A nanobody against a helical face of a DUF4440 protein

A tyrosine projecting from a helix marked the site studied here, on a DUF4440 domain-containing protein from a Candidatus Melainabacteria bacterium. The binder was a nanobody, numbered sequentially like the target. All structures and binding effects described here were computed; none were measured.

Target: MDTTTVQYEIQVLEDKLVEAELRPDPNFFQTYLDDNAIMVNEGNAAMMKDKVVAAHQPGAGPKFTRVEMFDMQIIDHGTAAVVVCNGEYEMPGKTHKLKFTRTWVKKPEGWRIVSGTVA

Starting nanobody: QVQLQESGGGLVQAGGSLRLSCAASGRTSDIFEIGWFRQAPGKEREFVATVLLKRGRTVYADFVKGRFTLSRDNAKNMVYLQMNSLKPEDTAVYYCGADGLNYTPKYFLDLDYWGQGTQVTVSS

The predicted pose of the binder on its target:
């Protein structure tokens, strides 16, 4: 599957994000969320970086046995990229099906997530 | 603690084929990404083809245009690059590169592990 350099870079980061959701690992989010990043879950108040990092501390939420992202589209805008994908989060006896958007912006220190939605 | 060794480079006429091999040893279970990168004289190193091992996802640079195929032999810890329909602009040193799962901020192509490189020269 042929990709642009931006699409390659973002795909690597998106695969790391999946591992960080699964473990969970707050360090991915501490590193790759922009300090002003805003995350929106349908119908809920927006969540800022501190809350997202805290939510990924071990023991802070449910322990997933599988996390997958699929049907991913990475739209290359040069110094920005927009990701749309489907997600599936599994725990014993229950599977959550979700839809994500994420916006990445290339900053001097590297790519950072500035915005995302979950539905 | 991962060592990478490339082989299979050489001189080939335009339109020809080469197969590059990368042998990985050491703590290979730590590898998150492994693949091929290249650097022509006076140019920056660029990705050619990689596999992201947790999802088995293979990614090719757009200039490949179906001419190269990345494959693996997991039992032997080998990664291969079959290069077909070679062009003079493919002339470069080809590197096997690998990275572990890490979240340290860094530039891309600043991977943890690199081989010494193998020269590919395509004559017209």
């Amino acid at each position: 599957m042929d990709t642009t350099t931006v699409q390659y870079e973002i795909q690597v980061l998106e695969d790391k994000l999946v591992e960080a959701e699964l473990r969970p690992d707050p360090n991915f989010f501490q590193t790759y969320l922009d300090d002003n990043a805003i995350m929106v879950n349908e119908g809920n108040a927006a969540m800022m970086k501190d809350k997202v990092v805290a939510a990924h501390q071990p023991g802070a939420g449910p322990k997933f046995t599988r996390v997958e992202m699929f049907d991913m589209q990475i739209i290359d805008h040069g110094t920005a990229a927009v990701v749309v994908c489907n997600g599936e989060y599994e725990m014993p006896g229950k599977t959550h099906k979700l839809k994500f958007t994420r916006t990445w912006v290339k900053k001097p220190e590297g790519w950072r997530i500035v915005s995302g939605t979950v539905a | 603690q991962v060592q990478l060794q490339e082989s299979g480079g050489g001189l080939v006429q335009a339109g020809g084929s080469l197969r590059l091999s990368c042998a990985a040893s050491g703590r290979t279970s730590d590898i998150f990404e492994i693949g091929w990168f290249r650097q022509a004289p006076g140019k920056e190193r660029e990705f050619v083809a990689t596999v992201l091992l947790k999802r088995g996802r293979t990614v090719y640079a757009d200039f490949v245009k179906g001419r190269f195929t990345l494959s693996r032999d997991n039992a032997k810890n080998m990664v291969y690059l079959q290069m077909n329909s070679l062009k003079p602009e493919d002339t470069a040193v080809y590197y096997c590169g690998a990275d572990g799962l890490n979240y340290t901020p860094k530039y891309f192509l600043d991977l943890d592990y690199w081989g010494q490189g193998t020269q590919v020269t395509v004559s017209s």

The nanobody's Glu33, Phe47, Thr50 and Val59 surrounded that tyrosine, the target's Tyr8. Farther along the helix, CDR2 met the target's Asp15 and CDR3 met its Lys16. Each mutant was built on the working design, the best so far, and compared with it. All mutations were in the nanobody.

The first mutant was Glu33Phe + Tyr103Gly. Glu33 hydrogen-bonded to the target's Tyr8, while Tyr103 lay against its Lys16, Asp25, Asn27, Phe28 and Tyr32. This binder was predicted to stick far less well than the working design. No reliable pose emerged, perhaps because a hydrogen bond and a broad contact were removed together.

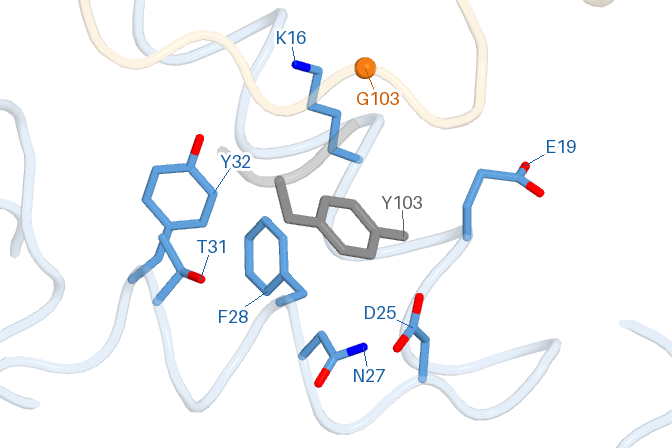
Tyr103Gly overlaid on the earlier pose, with the old side chain gray, the new residue orange and target residues, including Phe28 and Tyr32, blue. In every panel, a dashed line is a polar contact in that particular model; a bond that most other predictions lack is treated as absent in the text.

Arg57His + Phe108Tyr altered a salt bridge to the target's Asp15 and a ring resting on its Glu9. In silico, affinity declined steeply, and the binder could not be placed with confidence. Histidine, shorter and mostly neutral, would be a poor substitute in that salt bridge, though the added hydroxyl may also have mattered.

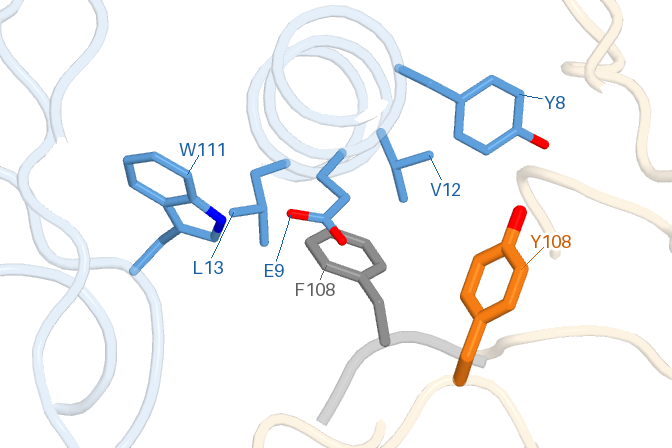
Phe108Tyr near the target's Tyr8, Glu9 and Val12.

In Phe32Tyr + Arg57Ser + Leu101Phe, the original Phe32 touched the target's Asp15 and Lys16, Arg57 paired with Asp15, and Leu101 leaned on Lys16. The mutant showed a large loss in predicted affinity. Its pose was uncertain, leaving the lost charge and the larger side chains as possible causes.

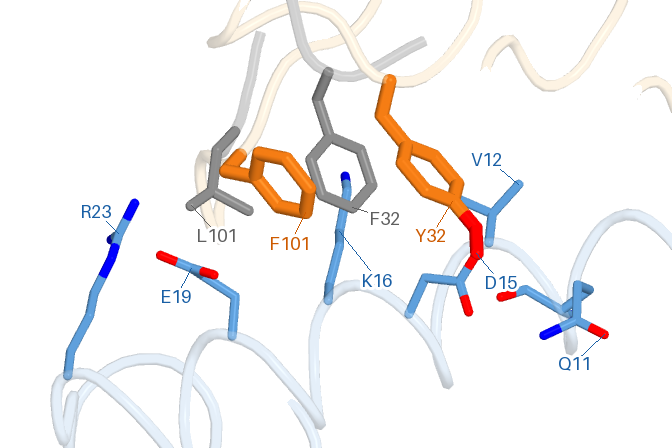
Phe32Tyr and Leu101Phe near the target's Asp15, Lys16 and Glu19.

Phe32Ala + Tyr103Arg replaced two rings that flanked the target's Lys16. The pair greatly weakened modelled binding and gave no dependable pose. Alanine would leave a gap, and arginine would bring like charge near the lysine.

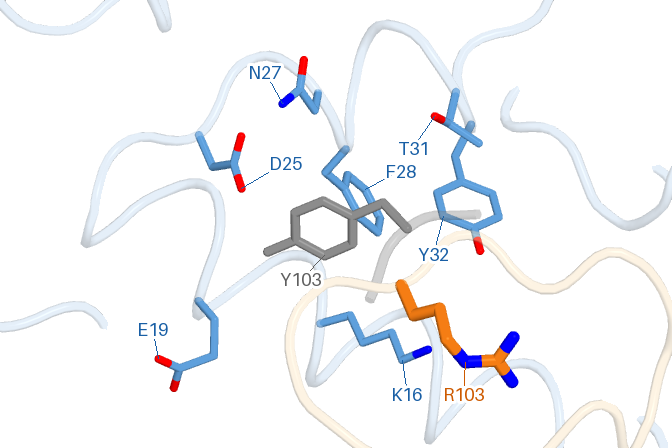
Tyr103Arg overlaid on the earlier pose, near the target's Lys16, Asp25 and Tyr32.

Thr104Asp changed a CDR3 residue that only grazed the target's Tyr32. The binder was expected to hold less well than the working design. Its position was unresolved, but a carboxylate may be costly to shield from water beside an aromatic ring.

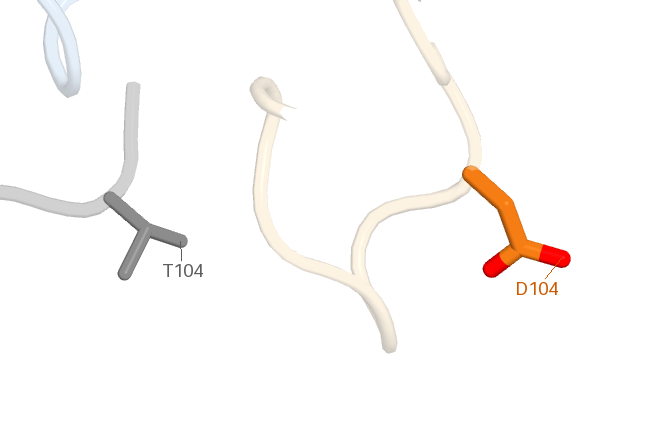
Thr104Asp overlaid on the earlier pose, with no target residue close enough to draw.

Leu52Lys + Tyr107Asp exchanged a leucine seated on the target's Gln11, Val12 and Asp15, and a tyrosine that brushed its Pro108. Computed affinity fell sharply, with no trustworthy pose. Lysine plausibly suited the nonpolar Val12 poorly, although the aspartate could have contributed.

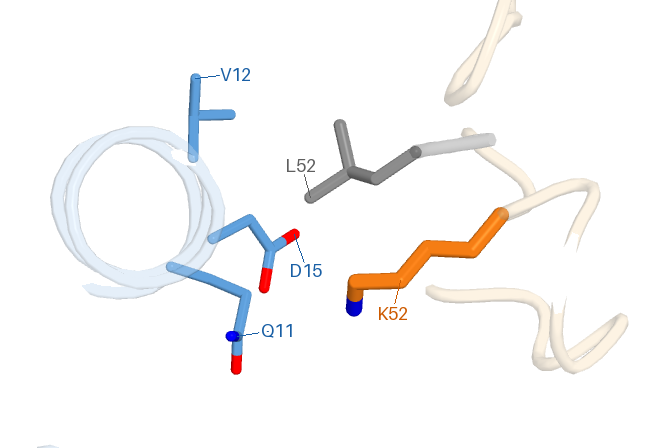
Leu52Lys beside the target's Gln11, Val12 and Asp15.

Leu52Ile + Phe108Asn revisited that leucine, along with the ring on the target's Glu9. The mutant showed a predicted gain in affinity and became the working design. Ile52 kept the same neighbors, Asn108 hydrogen-bonded to the target's Lys106, and the binder's Phe37 joined the group around Tyr8. A closer fit to the helix may explain the gain, which neither mutation could claim alone.

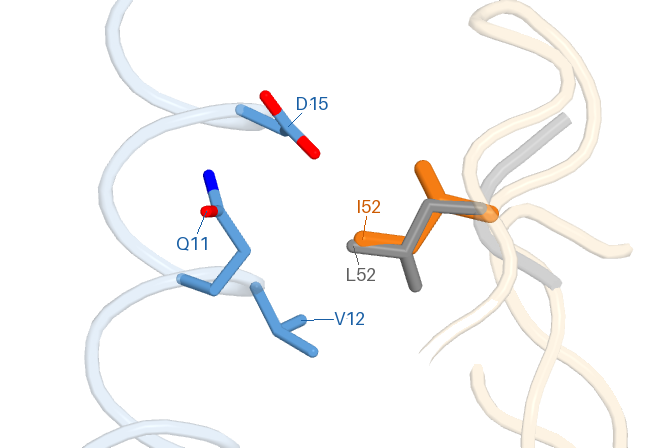
Leu52Ile against the target's Gln11, Val12 and Asp15.

Tyr103Ser + Thr104Val came next. Tyr103 now covered the target's Asp25, Asn27, Phe28, Thr31 and Tyr32, and the backbone of Thr104 hydrogen-bonded to Tyr32. The pair improved modelled binding and was kept. Ser103 made backbone hydrogen bonds to the target's Lys16 and Tyr32, while Val104 rested on Thr31 and Tyr32. The large ring was thus dispensable in this setting, probably because the loop resettled and valine supplied nonpolar contact.

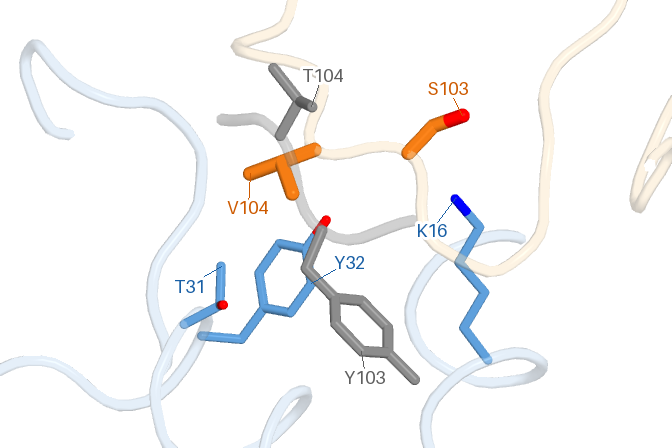
Tyr103Ser and Thr104Val with the target's Lys16, Thr31 and Tyr32, the old binder overlaid on the new pose.

Gly100Asn added a side chain where the backbone hydrogen-bonded to the target's Lys16. The binder was predicted to stick about as well as the working design, which retained glycine. The bond persisted, as suits an interaction that needs no side chain.

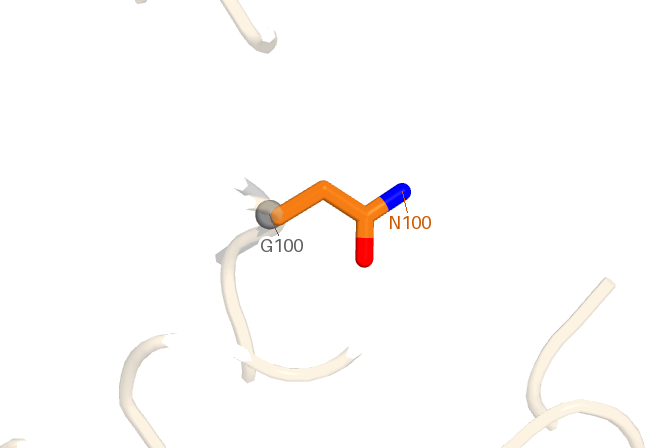
Gly100Asn, with no target residue near enough to be shown.

Tyr107Gly removed a ring that had come to lie on the target's Lys106, Gly110 and Trp111. In silico, affinity improved, and the mutation was carried forward. Gly107 scarcely reached the target, and the binder's Lys54 lost a salt bridge to Glu19. The contacts did not explain the gain.

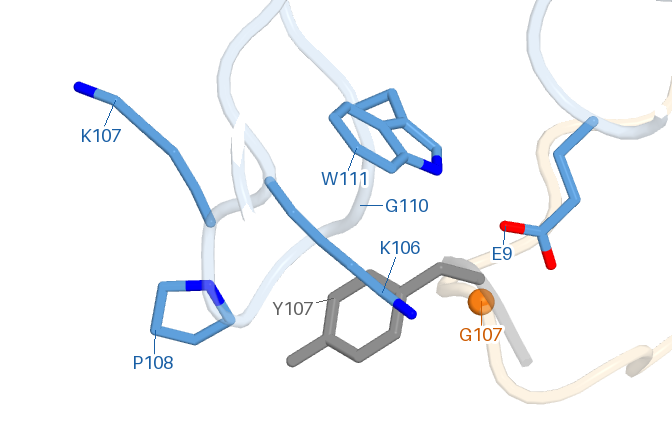
Tyr107Gly near the target's Lys106, Gly110 and Trp111.

Arg57Gly + Ser103Thr changed the partner of the target's Asp15 and a residue whose backbone bonded to its Lys16 and Tyr32. A large loss in predicted affinity followed. Neither new residue held a steady contact, and the binder's Gly100 also let go of Lys16. The binder's Arg55 now paired with Asp15, apparently without making up for these losses.

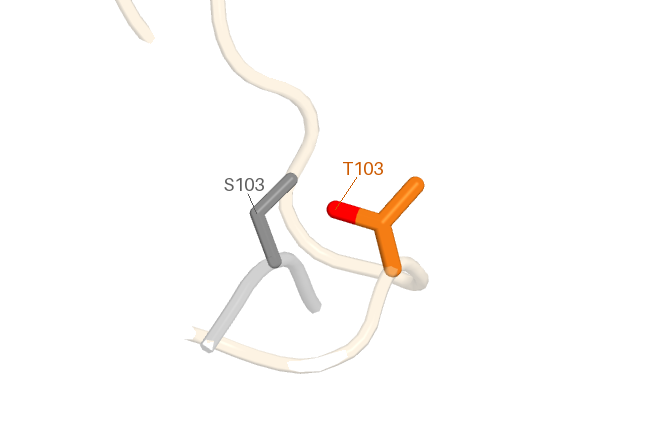
Ser103Thr, the old binder overlaid on the new pose, with no target residue in drawing range.

In Gly107Ser + Asn108Phe + Asp112Ala, the original residues at 107 and 108 by now only skimmed the target's Glu9 and Lys106, and Asp112 had no lasting contact. The combination improved modelled binding and became the working design. The restored Phe108 lay against the target's Thr5 and Tyr8, with a backbone hydrogen bond to Glu9, while Ser107 and Ala112 added little contact. The ring was the likeliest contributor, perhaps seated differently in the remodelled loop, but it was not tested alone.

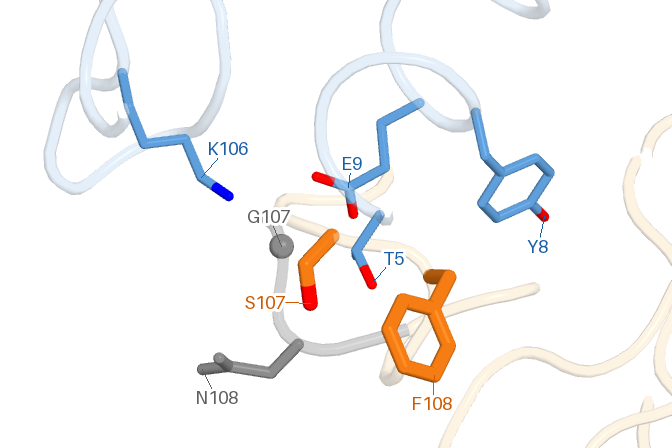
Asn108Phe and Gly107Ser near the target's Thr5, Tyr8 and Glu9, the old binder overlaid on the new pose.

Glu33Thr + Arg57Asp + Leu101Lys replaced residues engaging, respectively, the target's Tyr8, its Asp15, and its Lys16 and Glu19. This binder was predicted to stick far less well. The pose shifted, Thr33 made no hydrogen bond to Tyr8, and Asp57 formed no salt bridge. Lys101 approached the target's Arg23, so repulsion may have compounded the damage.

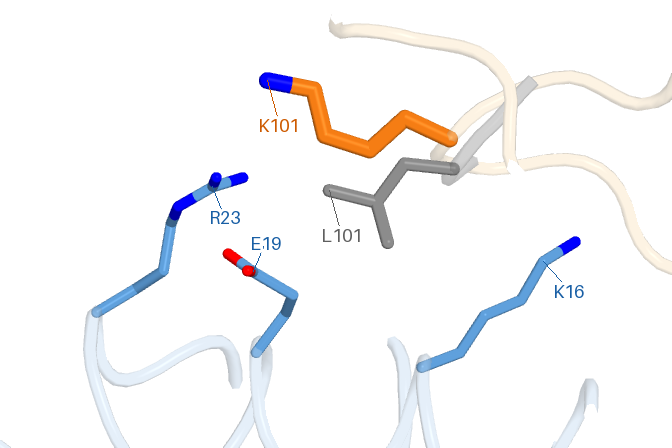
Leu101Lys among the target's Lys16, Glu19 and Arg23.

Arg57Lys + Ser103Val again involved the salt bridge to the target's Asp15 and the backbone bond to its Lys16. Computed affinity declined sharply. Val103 kept that bond, but Lys57 touched only the target's Gln11. Positive charge alone seemed insufficient, and arginine's reach and forked tip may have been needed, though branching at 103 could also have hurt.

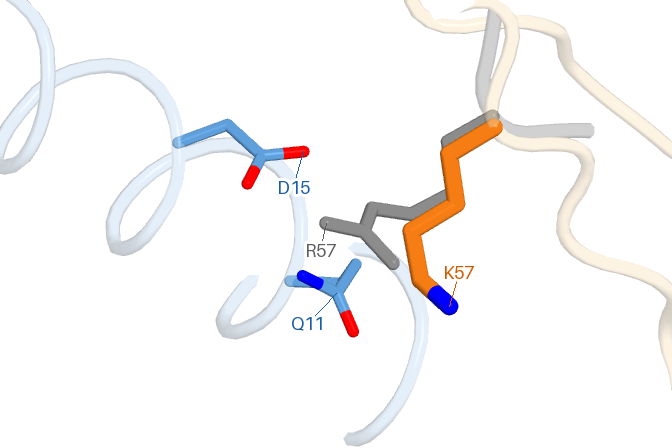
Arg57Lys beside the target's Gln11 and Asp15.

Glu33Met + Val59Ile + Ser107Ala altered two neighbors of the target's Tyr8 and a serine at the edge of its Glu9. The mutant showed a large predicted loss in affinity. Met33 touched Val12 but left Tyr8, Ile59 traded Thr3 for Gln11, and Ala107 stayed peripheral. The binder's Tyr60 also lost a bond to Thr3, suggesting a looser grip on the start of the helix.

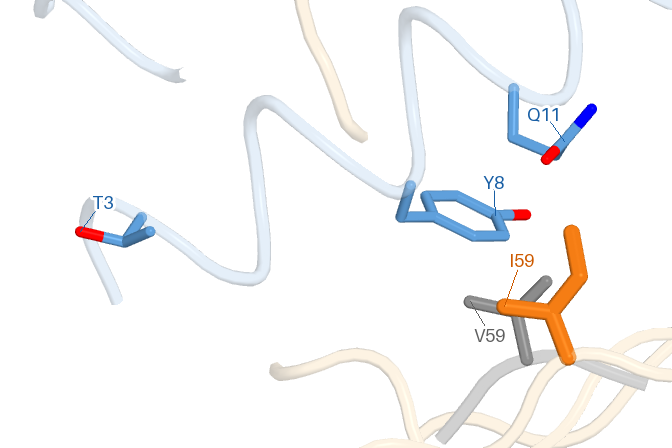
Val59Ile near the target's Thr3, Tyr8 and Gln11.

Lys106Glu reversed the charge of a binder residue lying against the target's Glu109. It greatly weakened modelled binding. Glu106 remained against Glu109, while the binder's Phe108 lost its contact with Thr5 and its hydrogen bond to Glu9. Repulsion between the carboxylates probably disturbed the loop.

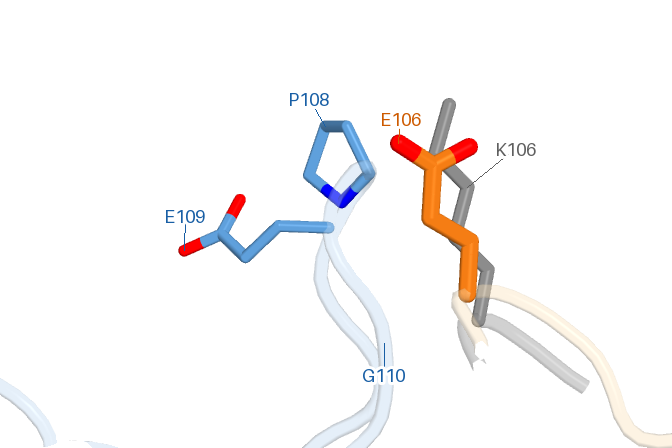
Lys106Glu beside the target's Pro108, Glu109 and Gly110.

The best design carried Leu52Ile + Tyr103Ser + Thr104Val + Tyr107Ser + Asp112Ala, with phenylalanine back at 108. It was predicted to bind far better than the starting nanobody, through a confidently modelled interface.

Final nanobody: QVQLQESGGGLVQAGGSLRLSCAASGRTSDIFEIGWFRQAPGKEREFVATVILKRGRTVYADFVKGRFTLSRDNAKNMVYLQMNSLKPEDTAVYYCGADGLNSVPKSFLDLAYWGQGTQVTVSS

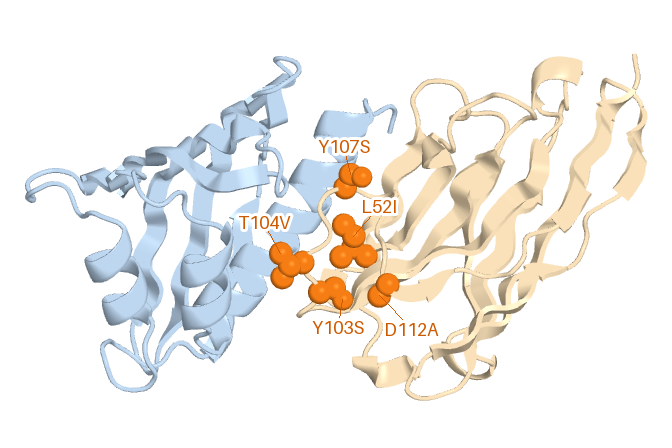
The final complex, target pale blue and binder pale orange, with side chains that differ from the start as orange spheres.

The predictions favored enclosing the target's Tyr8 with the binder's Phe37, Phe47, Val59 and Phe108, while Glu33 supplied a hydrogen bond. They favored nonpolar side chains at 32 and 52 over the target's Val12, and arginine at 57 opposite its Asp15. Every mutant lacking Glu33 or Arg57 fared much worse, although each carried other mutations too. Backbone bonds from binder positions 60 and 62 held the target's Thr3.

In CDR3, the predictions favored Asp99 and the backbone at 100 and 103 for holding the target's Lys16. They also favored serine at 103 together with valine at 104, which covered the target's Thr31 and Tyr32, a small residue at 107, and lysine at 106 facing its Glu109. The clearest things to avoid were acidic side chains at 104 and 106 and a bulky ring at 107, with weaker evidence against lysine at 52 or 101.